# Designing a minibinder against a Pseudonocardia SUKH-3 domain-containing protein

The target is a SUKH-3 domain-containing protein from Pseudonocardia.

Target sequence: MIDREQATSIAASWAAPRGGVEVEIGLREFDQGWVAWPKPAQVGLGAARVVIDKETGELSQWPSIPVSTIIAQYPDRLAAQLRFPPMALRSLHRAGWKSGRRVPGAVDAWMAAHTDDLRLVPFSATARQVLEEFGGLTLDQLDESGTPLPGHRSLLFPHPACGPLTRAYLGFTEETGIPLFPVGTHGEGPSEVAVAPDGRTFLFHPTGEYHLGDTFDEALITLTTDRPALPLDPEGSVDLHRR

Starting binder sequence: MDFILLSEQDFDIDIPDDDGNPVNYDRIYIFKVNLGDDDDDYIYATLFTKEDDEDDVAVQLYRPTDDDDDDLDIDDDEVAEEAKDKLLEIVRKR

All structures and binding effects here are computed estimates, untested by experiment.

## Round 1: aspartate 12 to leucine

Mutating the binder's aspartate 12 to leucine is predicted to be advantageous. This loop residue keeps its backbone hydrogen bond to the target's Arg77 and its contact with His93, and now reaches Arg90 too, perhaps because leucine suits the nonpolar stem of an arginine. The binder's Asn24 also gains a hydrogen bond to His93. Leu12 enters the working design.

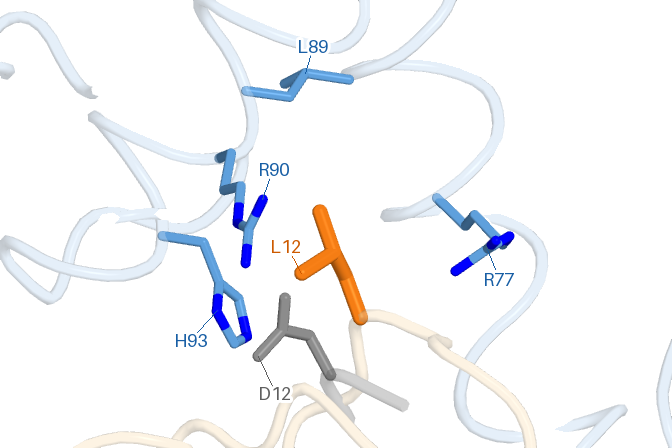
Aspartate 12 to leucine near Arg77, Arg90 and His93, with the old side chain gray, the new one orange and target residues blue. The close-ups each come from a single predicted structure, whose polar contacts are dashed; a bond that most other predictions lack is treated as absent in the text.

## Round 2: aspartate 18 to glutamate

Changing aspartate 18 to glutamate leaves the modelled interaction essentially unchanged. Neither acid makes steady contact with the target from this loop, so Asp18 stays.

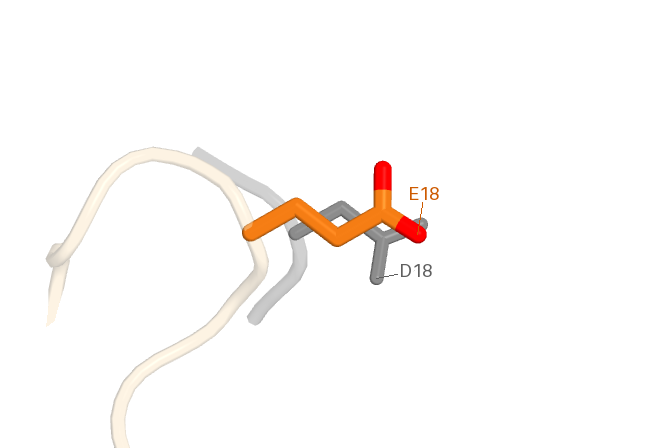
Aspartate 18 to glutamate, with no target residue close enough to draw.

## Round 3: phenylalanine 11 to leucine

Phenylalanine 11 to leucine is predicted to be severely damaging. The loop's aromatic ring lies against the target's Trp62, Pro63 and Arg77, and with leucine the binder has no reliable placement. Hydrophobicity alone seems insufficient here, and Phe11 is retained.

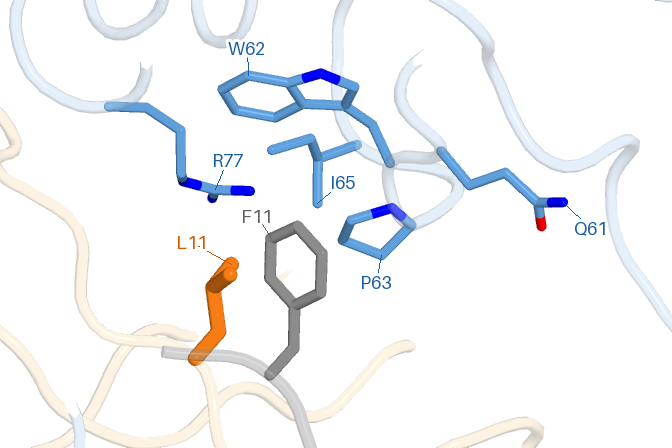
Phenylalanine 11 to leucine beside the target's Trp62, Pro63 and Arg77.

## Round 4: phenylalanine 11 and proline 22 to glutamate

With phenylalanine 11 and proline 22 both mutated to glutamate, the modelled interaction gets much weaker. Phe11 had its ring against the target's Trp62, and Pro22 rested on Lys98; now no convincing complex forms. Losing the ring could be enough, given round 3, but the effects cannot be separated. Both mutations are dropped.

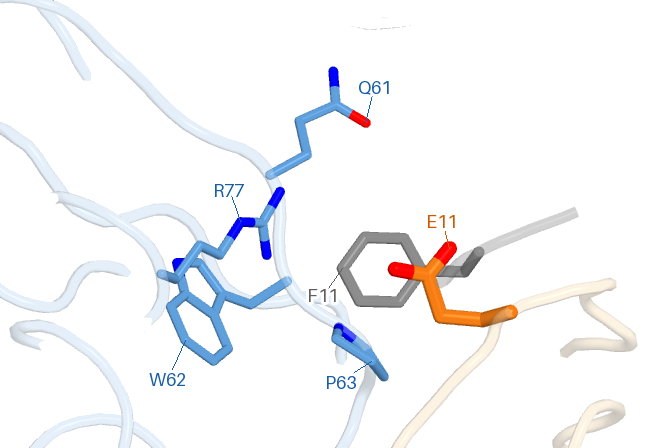
Phenylalanine 11 to glutamate near the target's Trp62, Pro63 and Arg77.

## Round 5: glutamine 60 to asparagine

Shortening glutamine 60 to asparagine is predicted to be highly damaging. From the fifth strand, glutamine touches the target's Pro66 and Thr69 and hydrogen-bonds to the latter. Asparagine only grazes Ser64 and Pro66, and the binder shifts, losing Ile13's contact with the target's Gln73. The amide apparently needs its full reach, so Gln60 stays.

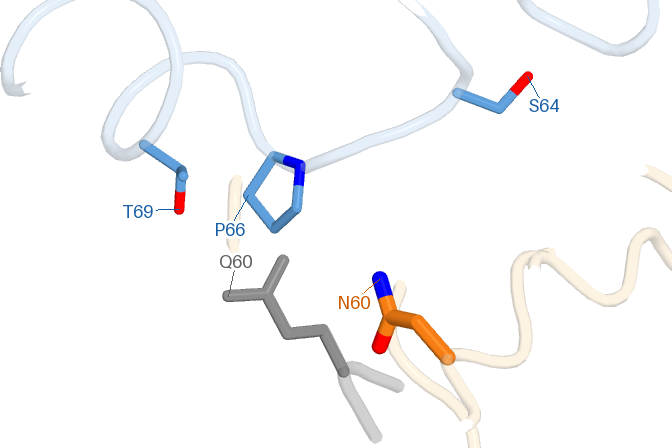
Glutamine 60 to asparagine beside the target's Ser64, Pro66 and Thr69.

## Round 6: isoleucine 28 to tyrosine

The modelled interaction gets weaker when isoleucine 28 becomes tyrosine. Isoleucine, in the third strand, meets the target's Pro63 and Ile65; tyrosine keeps only Pro63, and the binder moves much as in round 5. The ring is probably too bulky, and the mutation is discarded.

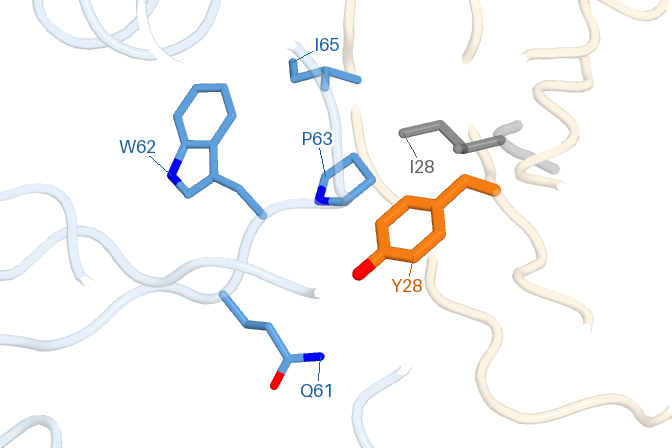
Isoleucine 28 to tyrosine near the target's Pro63 and Ile65.

## Round 7: phenylalanine 11 to glutamate, leucine 12 to glutamine

Combining phenylalanine 11 to glutamate with leucine 12 to glutamine is predicted to be severely damaging. These neighbors had spanned the target's Trp62, Pro63, Arg77, Arg90 and His93, and the mutant cannot be placed with confidence. The missing ring is again the likelier cause, though not isolated. Neither mutation is kept.

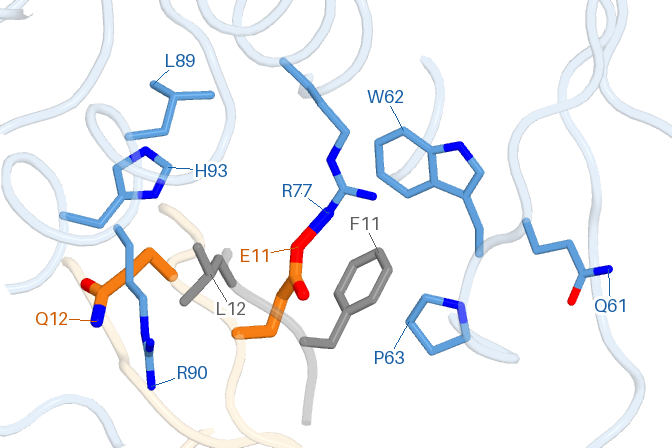
Phenylalanine 11 to glutamate and leucine 12 to glutamine, with the target's Trp62, Arg77 and His93.

## Round 8: aspartate 14 to threonine

With aspartate 14 mutated to threonine, the modelled interaction gets stronger. This second-strand residue keeps its backbone hydrogen bond to the target's Gln73 but trades a bond to His93 for contact with Lys98. The binder's Asn24 switches to bonding the backbone of the target's His93 and Trp97, and Asp68 gains a salt bridge to the target's Arg4. Threonine's preference for strands may help this edge settle. Thr14 joins the working design.

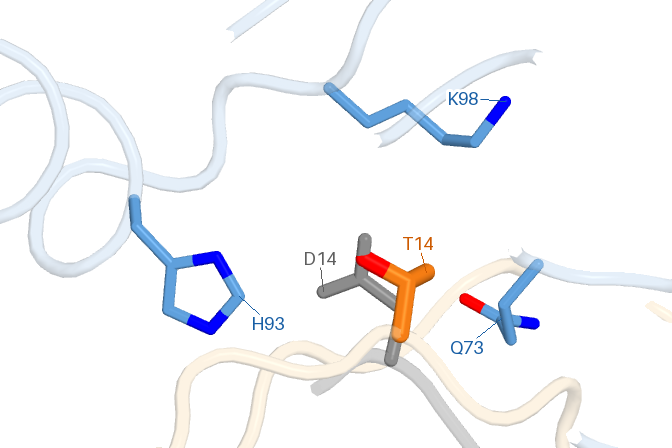
Aspartate 14 to threonine among the target's Gln73, His93 and Lys98.

## Round 9: tyrosine 62 to phenylalanine

Tyrosine 62 to phenylalanine is predicted to be tolerated, without clear gain. The hydrogen bond from this fifth-strand residue to the target's Ser64 backbone goes, but the ring still covers Ile65 and Pro66 and adds contacts with Ala47 and Ser64. The hydroxyl looks dispensable, although Tyr62 remains.

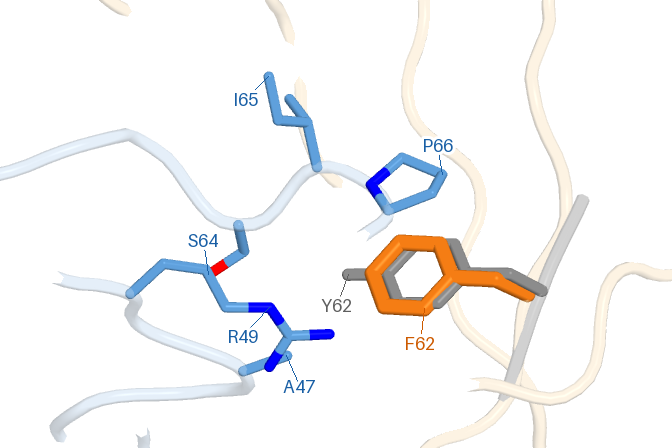
Tyrosine 62 to phenylalanine beside the target's Ala47, Ser64, Ile65 and Pro66.

## Round 10: isoleucine 13 to histidine, tyrosine 25 to proline

Mutating isoleucine 13 to histidine and tyrosine 25 to proline makes the modelled interaction far weaker. Both strand residues had backbone hydrogen bonds to the target's His93, and Ile13 also touched Gln73; no dependable binding arrangement survives. Proline lacks an amide hydrogen and may disrupt the strand, but histidine could also contribute. The pair is rejected.

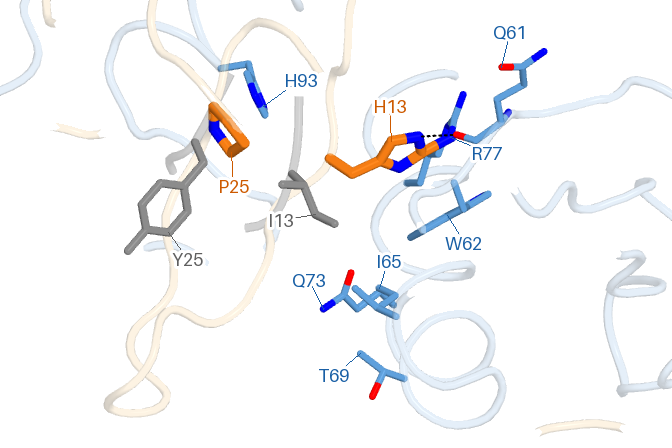
Isoleucine 13 to histidine and tyrosine 25 to proline, near the target's Gln73 and His93.

## Round 11: phenylalanine 11 to methionine

Replacing phenylalanine 11 with methionine is predicted to be strongly damaging. Methionine reaches the target's Trp62 and Pro63 but not Arg77. The binder also loses backbone hydrogen bonds from Leu12 to Arg77, and from Ile13 and Tyr25 to His93. A flat, rigid ring seems to position this whole region, so Phe11 stays.

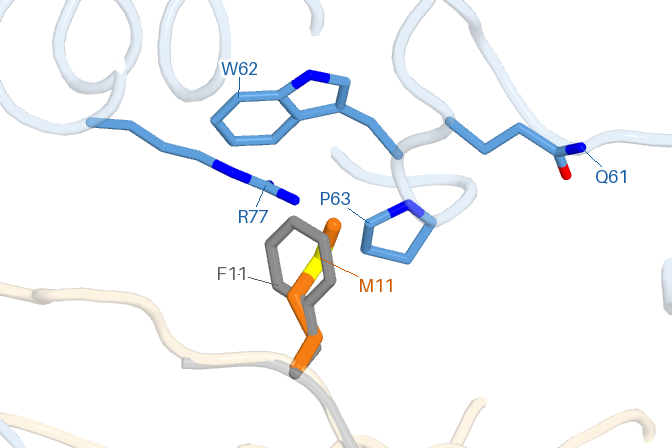
Phenylalanine 11 to methionine beside the target's Trp62, Pro63 and Arg77.

## Round 12: isoleucine 28 to valine, aspartate 67 to glycine

Together, isoleucine 28 to valine and aspartate 67 to glycine are predicted to be advantageous. Valine keeps the target's Pro63 but loses Ile65, while loop residue 67 only brushes Trp37 and Lys39, adding Gly26 as glycine. These contacts do not explain the gain, and neither mutation can be credited alone. Both enter the working design.

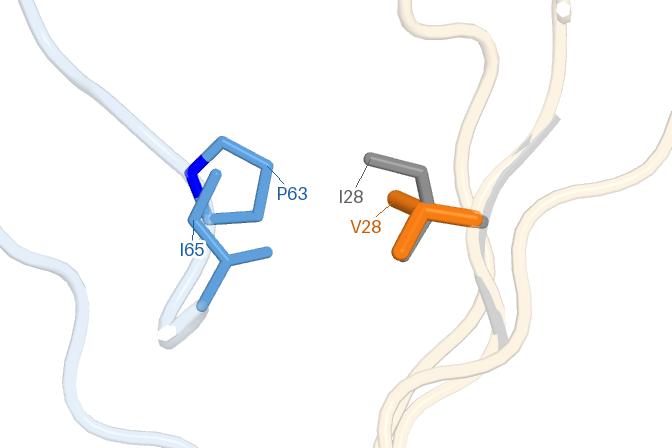
Isoleucine 28 to valine near the target's Pro63 and Ile65.

## Round 13: glutamine 9 to methionine, isoleucine 13 to threonine

Glutamine 9 to methionine, paired with isoleucine 13 to threonine, weakens the modelled interaction. Residue 9 still touches the target's Pro63. Residue 13 keeps its backbone bond to His93 but swaps packing against Gln73 for a hydrogen bond, which may not repay the lost nonpolar surface. The cause remains uncertain, and both are dropped.

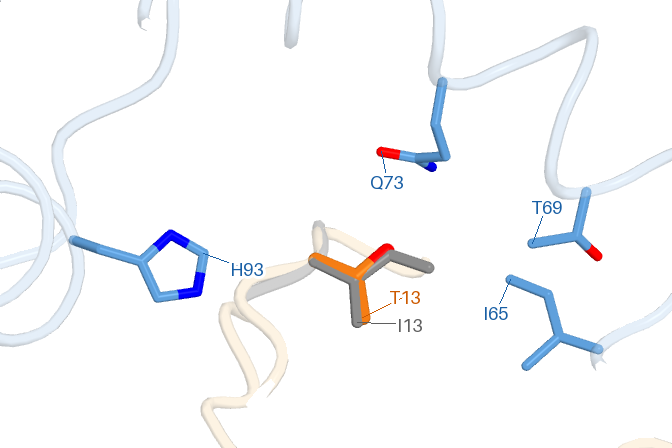
Isoleucine 13 to threonine near the target's Gln73 and His93.

## Round 14: leucine 6 to phenylalanine, asparagine 24 to isoleucine

The combination of leucine 6 to phenylalanine and asparagine 24 to isoleucine is predicted to be very damaging. Phe6 gains contact with the target's Leu45. Ile24 lies against His93 and Gly96 but cannot reproduce asparagine's hydrogen bonds to the His93 and Trp97 backbone, and the binder's Ile13 loses its bond to His93. That polar loss plausibly dominates, though it is not tested alone. Neither mutation is adopted.

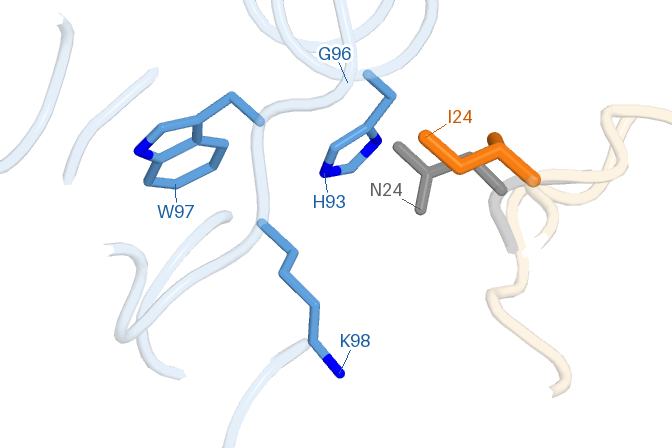
Asparagine 24 to isoleucine beside the target's His93, Gly96 and Trp97.

## Round 15: glutamine 60 to valine

The modelled interaction gets much weaker on changing glutamine 60 to valine. Valine retains the target's Pro66 but loses Thr69, and new hydrogen bonds from the binder's Thr46 and Tyr62 to Ser64 do not compensate. As with asparagine, failing to reach Thr69 seems costly. Gln60 stays.

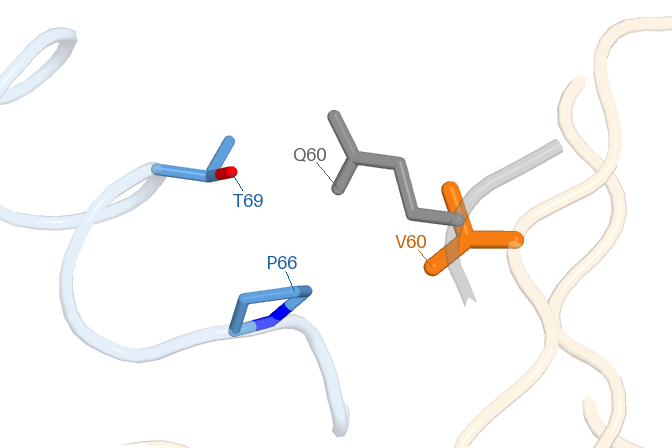
Glutamine 60 to valine beside the target's Pro66 and Thr69.

## Round 16: aspartate 52 and tyrosine 62 to serine

Turning both aspartate 52 and tyrosine 62 into serine is predicted to be highly damaging. Loop residue 52 has no steady target contact either way. Residue 62 loses its hold on the target's Ser64, Ile65 and Pro66, and the binder's Gln60 stops packing against Thr69. Since phenylalanine is tolerated at 62, the missing ring is the probable cause. Both mutations are discarded.

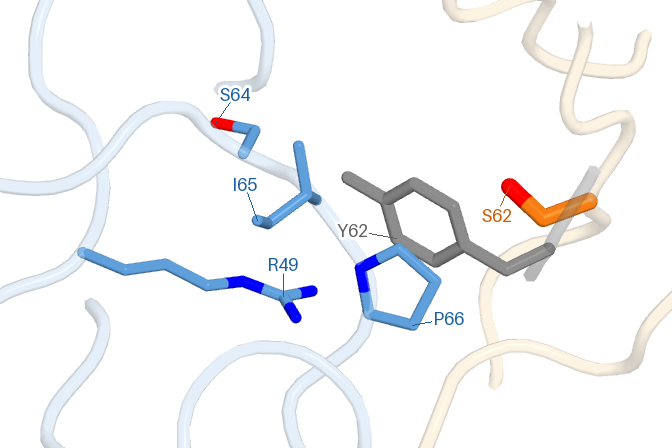
Tyrosine 62 to serine near the target's Ser64, Ile65 and Pro66.

## Round 17: leucine 12 to aspartate, threonine 14 to serine

Leucine 12 to aspartate with threonine 14 to serine is predicted to be tolerated, changing little. Asp12 gives up leucine's current contact with the target's Leu89, but both positions keep their backbone bonds, to Arg77 and Gln73, and Ser14 still meets Lys98. Leucine thus appears nonessential in this setting. The working design keeps Leu12 and Thr14.

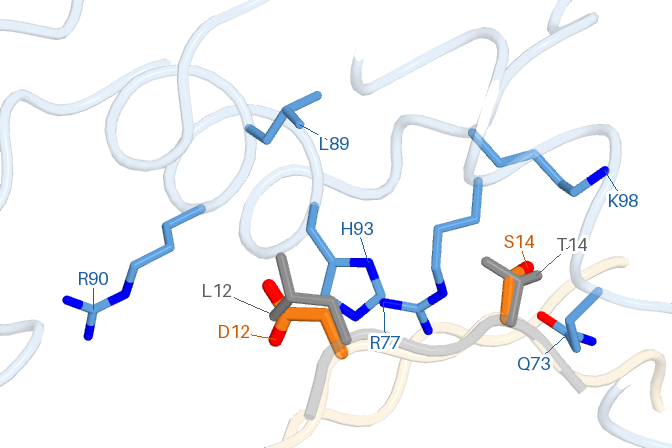
Leucine 12 to aspartate and threonine 14 to serine, with the target's Gln73, Arg77, Leu89 and Lys98.

## Round 18: valine 28 to leucine

Mutating valine 28 to leucine leaves the modelled interaction about the same. Leucine keeps the target's Pro63 and regains Ile65, suggesting that this extra contact matters little. Val28 stays.

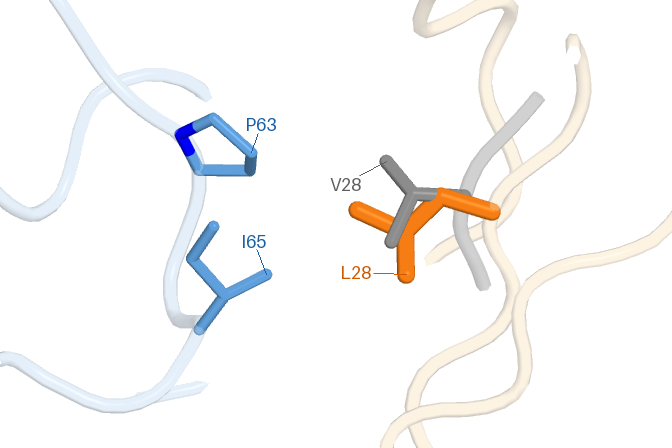
Valine 28 to leucine near the target's Pro63 and Ile65.

## What the target wants from a binder

The best design carries Leu12, Thr14, Val28 and Gly67. Its interface is confidently modelled, and it is predicted to bind far better than the starting design.

Final binder sequence: MDFILLSEQDFLITIPDDDGNPVNYDRVYIFKVNLGDDDDDYIYATLFTKEDDEDDVAVQLYRPTDGDDDDLDIDDDEVAEEAKDKLLEIVRKR

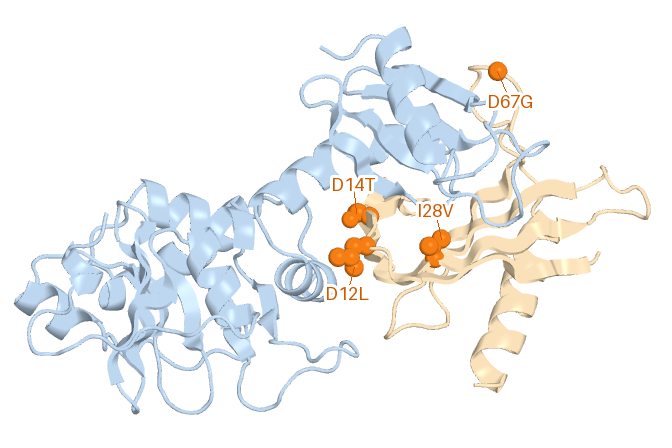
The final complex, target pale blue and binder pale orange, with side chains that differ from the start as orange spheres.

The predictions favor aromatic rings at two binder positions: phenylalanine at 11, against the target's Trp62, Pro63 and Arg77, and tyrosine or phenylalanine at 62, over Ile65 and Pro66. They also favor glutamine at 60, long enough to hydrogen-bond to the target's Thr69, and a modest aliphatic side chain at 28 beside Pro63.

Binder residues 12 to 14 and 25 supply backbone hydrogen bonds to the target's Arg77, Gln73 and His93. Here the models favor a small hydroxyl-bearing residue at 14, allow some latitude at 12 and, on evidence from paired mutations only, prefer Ile13 and a hydrogen-bonding Asn24. The binder's Asp70 and Asp71 form salt bridges with the target's Arg28 and Arg49, but neither is varied.

The predictions argue against removing either ring, shortening residue 60, crowding position 28 with tyrosine and, less certainly, putting proline at 25.